# Helical Contacts on a Subunit of DNA Polymerase V

A binding site built largely from β-strands asks a helical partner to cover nonpolar side chains while also accommodating the backbone groups and charges around them. The autoproteolytic subunit of bacterial translesion error-prone DNA polymerase V posed this problem to a 79-residue minibinder. All structures and effects described here came from computation, and none was measured by experiment.

Target sequence: MPRGGARLGAGRPKGQGKYREPTKPIRIPESLLGGVMEFISTEGYNLPLYSCAVQAGFPSPADDHIEGKLDLNKYLIKHPTATFFVRAAGDSMVNAGIHSGDILVVDRSLEAKHGKIVIAAVDGQLTVKRLHKSKKDTYLMPENDNFEPIKFEENSEVVIWGVVTNVLHQV

Starting binder sequence: SEAETAAAAYSLVGELLELAAEIMRLGNPEEKAEMRAIADRYWERRFRARSYAEMLREVIEGIRLLEALLRRVKERLAQ

Folding the sequences together gives this model.
């Protein structure tokens, strides 16, 4: 759990309050109180609704789309310590919907099976490609006809750093 | 802030991986083995991290170690 946010209390003794551990007082904007209290009760997955607060009337009157809460961090990050983000560069994966500048969500805990998109280093070049794995051969396949597959040769140095699970495309 | 720490902990991994790739390209076998050891230790420590601050510290340390190794690689090649 990340540390942070607390302001030191003025000499308050360690309490036996409802949290059964020491607490410190903090000041927060009233509009964030609900989100903070939900974070405490859920251990952080709803931080920060304030980063989602598109409010002329919070919660959004897209109430026709209030299906409960969607925490994108919880949705995208299944295994936090195994997850990282990288930016895509180049055009080799455009037919998979990955464009230069996109943010790729990568999960190192996932097995790199046939058909998965992976982040790999091949002979010293970091790349994103689709893994093709058969009984005889393994290739890193572009999703662009202008690029050539990269065959796993016995003398090639290949490191698969993780499996791409999501693409975040900024418009 | 905590959000900024989390963002850095996730996004700086790309820099670590780019450094590792450069060492793969330029390094001799011993230097490449050292890079793999640094990467393996980084992932082991990251998997055990219990906070975004710990994750951030580990990626920064991994970058520092790989930067130092890459400097040694480049100094060797300049000889």
């Amino acid at each position: 759990m990340p540390r942070g946010g607390a302001r030191l209390g003025a000499g308050r003794p360690k309490g036996q309050g409802k949290y059964r551990e020491p607490t410190k007082p903090i000041r927060i904007p009233e509009s964030l109180l609900g989100g903070v209290m939900e974070f405490i009760s859920t251990e952080g997955y709803n931080l920060p609704l304030y980063s989602c607060a598109v409010q002329a009337g919070f919660p959004s009157p897209a109430d026709d789309h209030i299906e409960g809460k969607l925490d994108l961090n919880k949705y995208l990050i299944k295994h936090p310590t195994a997850t990282f983000f990288v930016r895509a560069a180049g055009d080799s994966m455009v037919n998979a919907g990955i464009h230069s500048g996109d943010i790729l969500v990568v999960d190192r805990s996932l097995e790199a099976k046939h058909g998965k998109i992976v982040i790999a280093a091949v002979d010293g070049q970091l790349t994103v490609k689709r893994l093709h794995k058969s009984k005889k051969d393994t290739y890193l396949m572009p999703e662009n006809d202008n690029f050539e597959p990269i065959k796993f040769e016995e003398n090639s140095e290949v490191v698969i750093w993780g499996v791409v699970t999501n693409v975040l495309h900024q418009v | 802030s905590e959000a900024e720490t989390a963002a850095a902990a996730y996004s700086l991994v790309g820099e670590l991986l780019e450094l590792a790739a450069e060492i793969m390209r330029l390094g001799n076998p011993e230097e490449k083995a050292e890079m793999r050891a640094i990467a393996d230790r980084y992932w082991e420590r990251r998997f055990r991290a219990r906070s975004y601050a710990e994750m951030l510290r580990e990626v920064i340390e991994g970058i520092r170690l790989l930067e130092a190794l890459l400097r040694r690689v480049k100094e060797r090649l300049a000889q």

In the starting model, the binder's first helix lay across the target's Phe84, Phe85, Leu126 and Trp161, while its second helix ran from the target's Glu157 to Thr81. Every swap was made in the binder, on the best design so far, and was judged against that design.

## The Thr81 edge and the aromatic surface

With p.Arg46Gln in place, the target was predicted to be engaged far worse than by the starting design. Arg46, on the binder's second helix, had rested against the target's Thr81 and hydrogen-bonded to the backbone of Thr81 and Thr83. The variant could not be placed reliably, perhaps because glutamine lacks the reach and the array of hydrogen-bond donors that arginine offers.

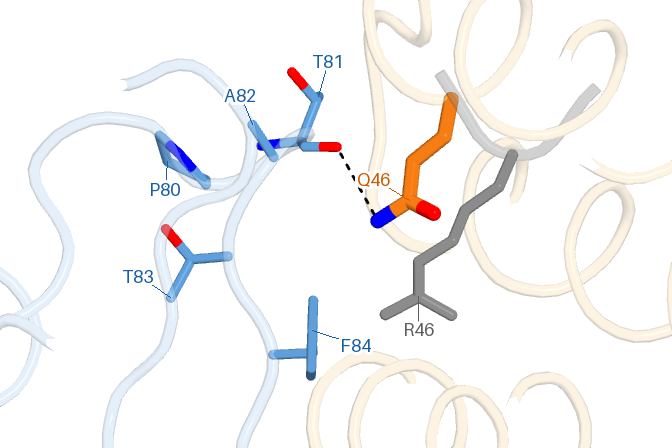
The p.Arg46Gln swap beside target Thr81 and Thr83, with the old side chain in gray, the new one in orange and target residues in blue. Each close-up shows one of several predicted models, with close polar atoms joined by dashes; the text counts only contacts that most of the models share.

In models of the complex, the variant combining p.Tyr10Phe, p.Leu17Ile and p.Phe47Glu bound more favorably than the starting design. On the first helix, Phe10 kept tyrosine's contacts with the target's Ile77, Thr83 and Phe85, including a main-chain hydrogen bond to Phe85, and added Pro80 and Phe84. Ile17 retained the target's Leu126 and Trp161 but left Phe84. Glu47, on the second helix, only grazed the target's Thr81, giving up a backbone hydrogen bond there and packing against Thr81, Ala82 and Arg108.

Elsewhere, the binder's Ala21 gained target Leu126, and its Met24 gained target Asp123. Losing the tyrosine hydroxyl may have suited a mostly nonpolar patch, but no swap could be credited alone. All three were carried forward.

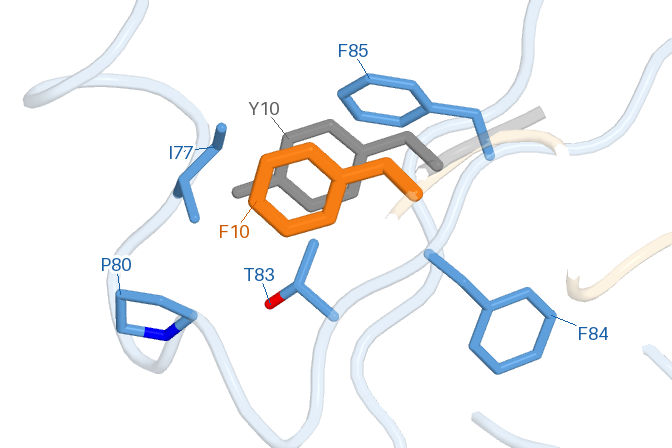
The p.Tyr10Phe swap among target Ile77, Pro80, Thr83, Phe84 and Phe85.

Were the binder to take on p.Ala20Lys, the expected result would be a large loss of binding. The methyl group of Ala20, on the first helix, had lain against the target's Trp161. No dependable complex emerged with lysine, whose long, charged side chain probably could not be accommodated against the indole ring.

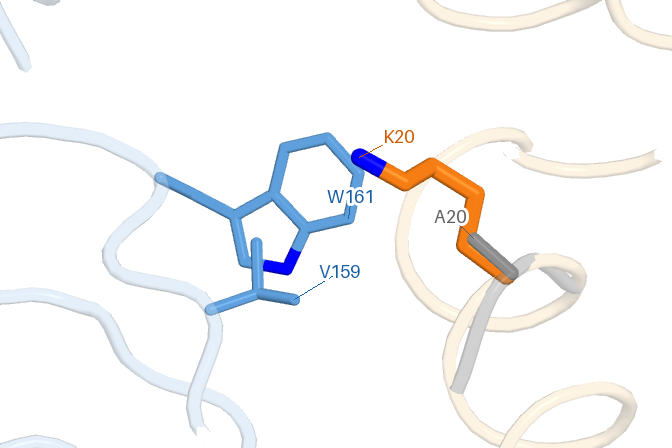
The p.Ala20Lys variant laid onto the earlier design's pose, near target Val159 and Trp161.

## The ends of the second helix

The swap p.Glu47Asp was predicted to impair binding severely. It kept the negative charge and removed only a methylene group, yet left the binder's position uncertain. Because Glu47 had merely brushed the target's Thr81, the contacts did not explain this result.

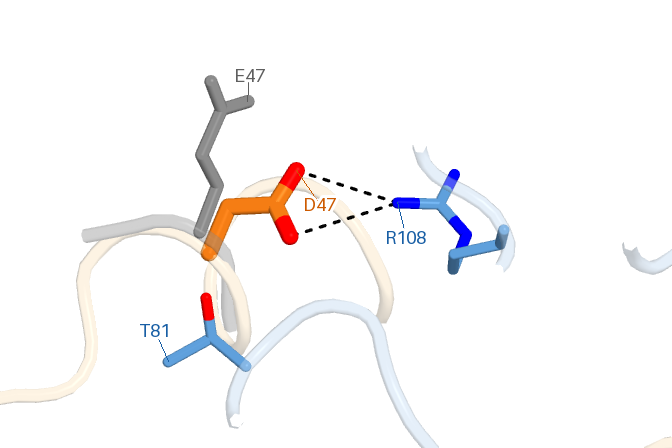
The p.Glu47Asp swap with target Thr81 and Arg108.

Adding p.Lys32Asn to the binder was expected to make binding much weaker. Lys32 had lain along the target's Glu157, a loop residue, and formed a salt bridge with it. Asparagine, short and neutral, could not supply that pairing, which may be why no convincing arrangement was found.

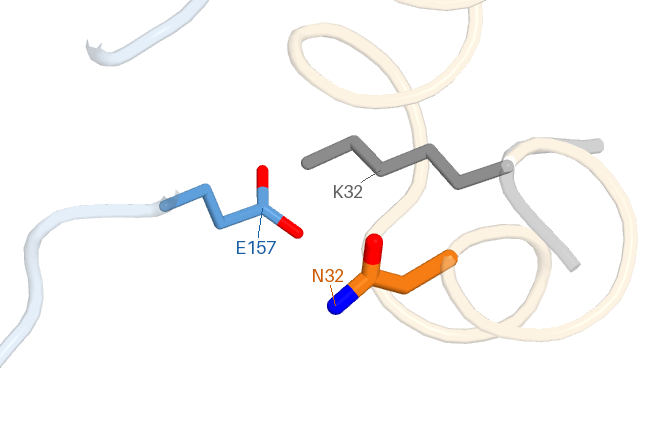
The p.Lys32Asn variant superimposed on the earlier design's pose, beside target Glu157.

## Along the first helix

With p.Phe10Asn, p.Glu18Phe and p.Arg25Tyr in place, modelled engagement was far poorer than for the best design so far. Phe10 had occupied the target patch around Ile77 and Phe85, Glu18 had leaned on target Leu126, and Arg25 had skimmed target residues Asp123 to Gln125. The variant had no trustworthy placement. Putting a small polar amide in a nonpolar patch was a plausible cause, but its effect could not be separated from the others.

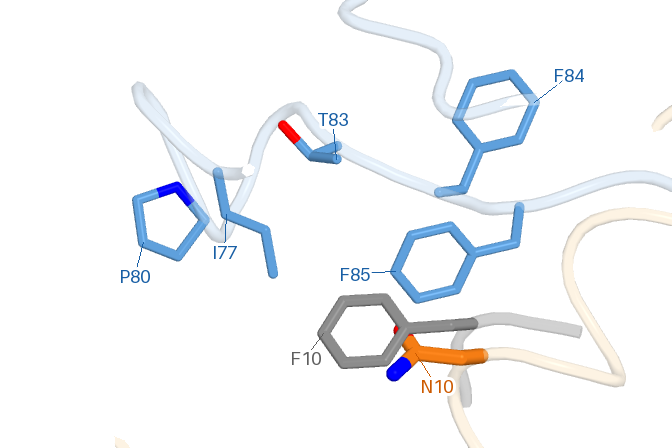
The p.Phe10Asn swap amid target Ile77, Pro80, Phe84 and Phe85.

In the computed complex, the p.Phe10Trp variant bound far less favorably than the best design so far. Phenylalanine had fitted among the target's Ile77, Pro80, Thr83, Phe84 and Phe85, whereas tryptophan gave no well-defined binding mode. Aromatic character was evidently not enough, and the fused rings may have been too bulky.

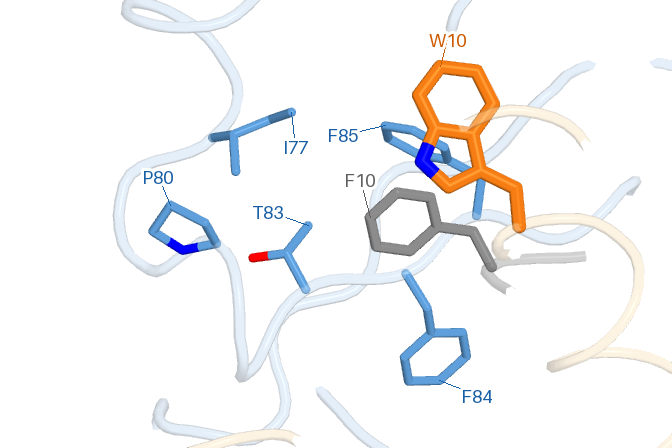
The p.Phe10Trp swap with target Ile77, Pro80, Thr83, Phe84 and Phe85.

Were the binder to acquire p.Val13Trp, p.Ala21Ile and p.Met24Leu, a large loss of binding would be predicted. Val13 had touched the target's Phe84, Ala21 the target's Gly124 and Leu126, and Met24 a target surface formed by Ala121, Asp123, Gly124, Glu157 and Val159. The new contacts could not be assigned reliably. Added bulk at positions 13 and 21, or branching in place of flexible methionine, might each have spoiled the fit.

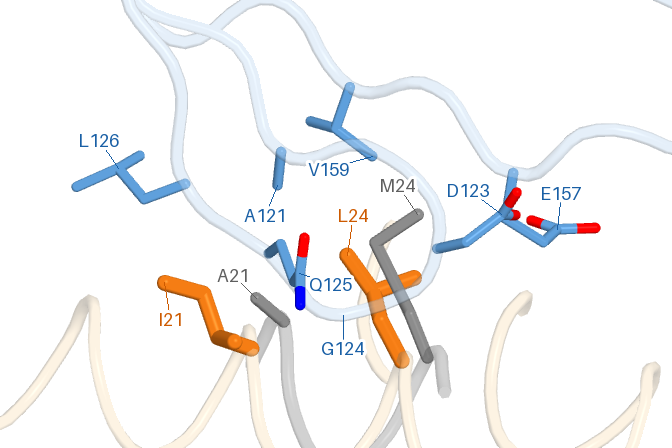
The p.Met24Leu and p.Ala21Ile swaps near target Ala121, Gly124, Leu126, Glu157 and Val159.

## Around the target's Thr81 and Trp161

Together, p.Ala20Leu, p.Arg25Asp and p.Arg46Ala caused a steep decline in predicted binding. They enlarged the side chain facing the target's Trp161, put a negative charge near its Asp123, and removed the group that had bonded to its Thr81 and Thr83 backbone. No credible complex resulted. The outcome agreed with the earlier single swaps at positions 20 and 46, without showing which change mattered most.

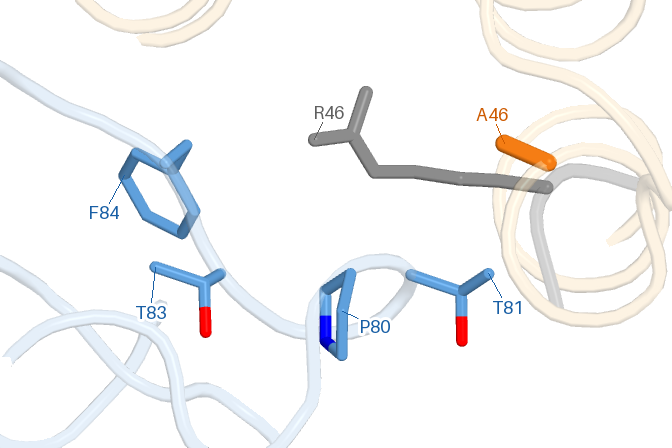
The p.Arg46Ala swap, with the variant laid onto the earlier design's pose, near target Thr81 and Thr83.

Adding p.Arg46Gln, this time to the binder carrying Phe10, Ile17 and Glu47, was again predicted to make binding much weaker. Arginine had still been bonded to the target's Thr81 and Thr83 backbone, and glutamine again left the docking unresolved. The dependence on arginine thus seemed to persist after its neighbor at position 47 had changed.

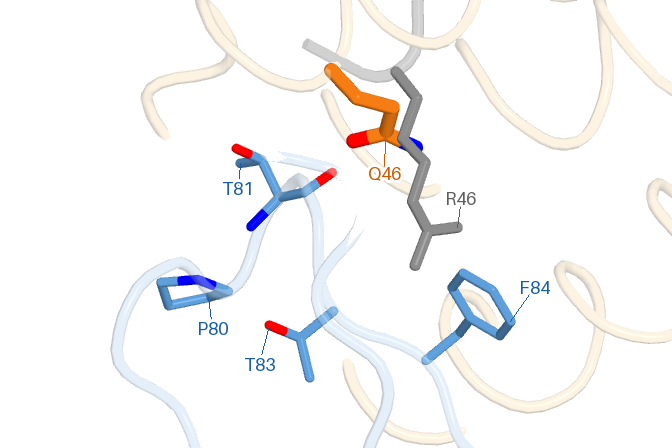
The p.Arg46Gln swap alongside target Pro80, Thr81, Thr83 and Phe84.

With p.Ala39Val in place, the target was predicted to be engaged better than by the best design so far. Ala39, on the second helix, had by then only a glancing contact with the target's Trp161. Valine packed against that ring, while the binder's Trp43 lost contact with it. The extra methyl groups probably filled a small nonpolar gap, and the swap was kept.

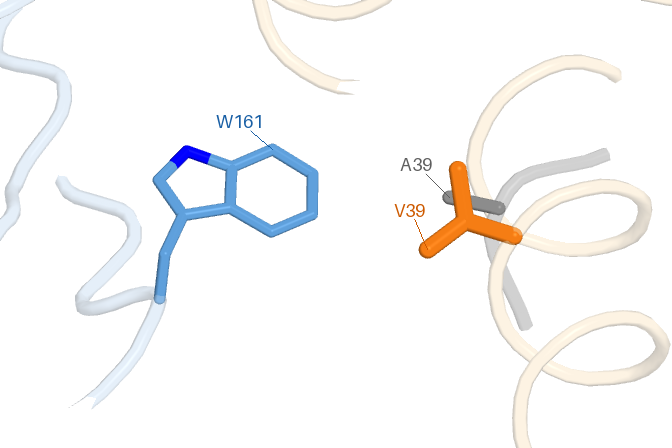
The p.Ala39Val swap next to target Trp161.

## Around the target's Phe85 and Leu126

In models of the complex, the p.Phe10Leu variant bound about as favorably as the best design so far. Leucine kept the target's Phe84 and Phe85 and the main-chain hydrogen bond, but no longer reached Ile77, Pro80 or Thr83. The binder's Tyr52 and Met55 came to rest on the target's Pro80, possibly compensating. A smaller hydrophobic side chain therefore appeared tolerable, though Phe10 was retained.

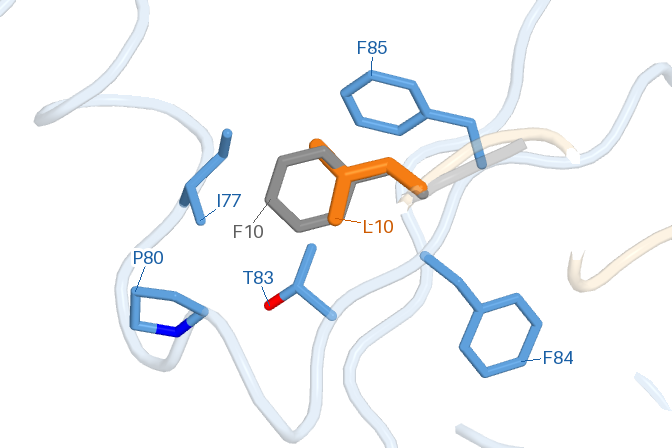
The p.Phe10Leu swap among target Ile77, Pro80, Phe84 and Phe85.

Were the binder to take on p.Ala21Arg, the computed result would be a large loss of binding. Ala21 had sat against the target's Gly124 and Leu126, and with arginine the binder found no secure position. As isoleucine here had also belonged to an unfavorable variant, there was probably little room between the helix and this part of the target.

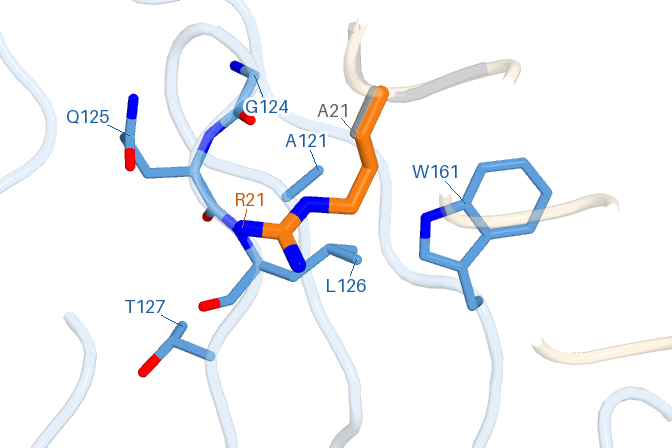
The p.Ala21Arg variant overlaid on the earlier design's pose, near target Gly124, Gln125 and Leu126.

The swap p.Ser11Trp was predicted to improve binding. Ser11, on the first helix, had scarcely reached the target's Phe85, whereas tryptophan lay against Phe85, Val86 and Ile103. The binder shifted on the target, and Met55 of its third helix gained target Pro80. The broad indole presumably covered nonpolar strand surface that serine could not, and this swap was carried forward.

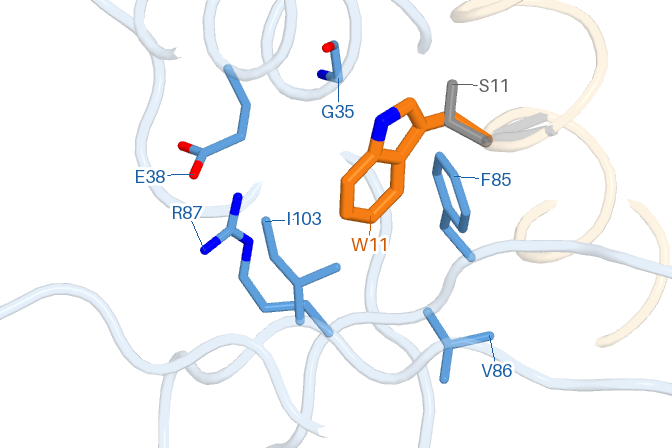
The p.Ser11Trp swap, with the old binder laid onto the new pose, beside target Phe85, Val86 and Ile103.

Adding p.Glu18Asn was expected to make binding weaker. Glu18 had rested on the target's Leu126, but asparagine instead hydrogen-bonded to the backbone of the target's Leu8, and the binder moved. Glutamate's longer aliphatic stem may have provided packing that the new bond did not replace, and Glu18 stayed.

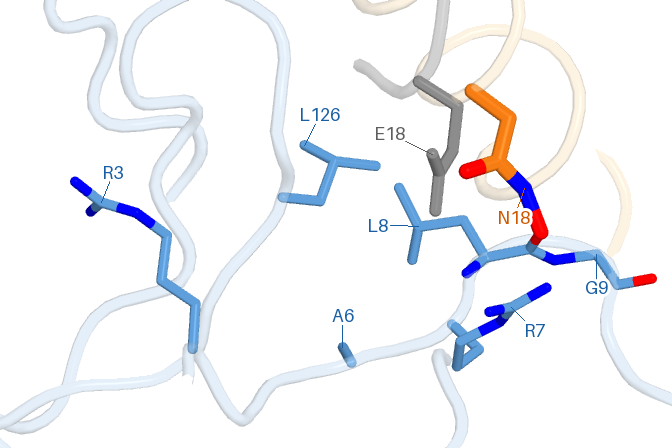
The p.Glu18Asn swap with target Arg7, Leu8, Gly9 and Leu126.

## The interface as a whole

The best design overall carried p.Tyr10Phe, p.Ser11Trp, p.Leu17Ile, p.Ala39Val and p.Phe47Glu. It was predicted to bind far better than the starting design, and its interface was modelled with confidence.

Final binder sequence: SEAETAAAAFWLVGELIELAAEIMRLGNPEEKAEMRAIVDRYWERRERARSYAEMLREVIEGIRLLEALLRRVKERLAQ

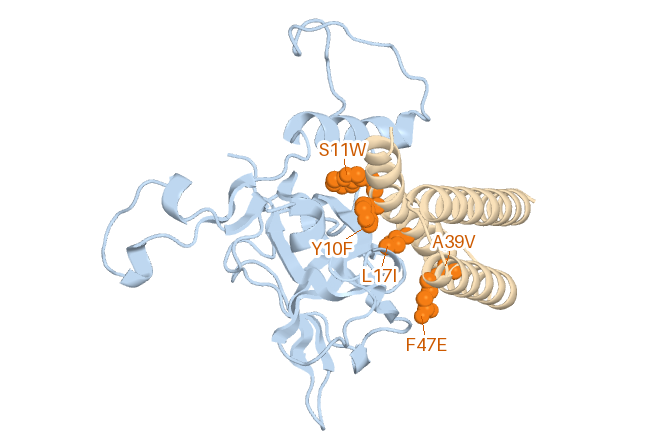
The whole final complex, with the target in pale blue, the binder in pale orange and side chains that differ from the start as orange spheres.

The predictions favored a nonpolar binder face with side chains sized to each position. Position 10 suited phenylalanine, or about equally leucine, against the target's Phe84 and Phe85. Position 11 suited tryptophan over the target's Phe85, Val86 and Ile103, and position 39 suited valine against its Trp161. Alanine was preferred at the close approaches of positions 20 and 21. The binder's Val13, Ile17 and Met24 completed this face, although none was varied alone.

At the margins, the predictions favored keeping Arg46 for the target's Thr81 and Thr83 backbone, Lys32 for its Glu157, and Glu18 beside its Leu126. They argued against shortening these side chains, against tryptophan at position 10, against long charged residues at positions 20 and 21, and, for reasons the contacts left unclear, against aspartate in place of Glu47.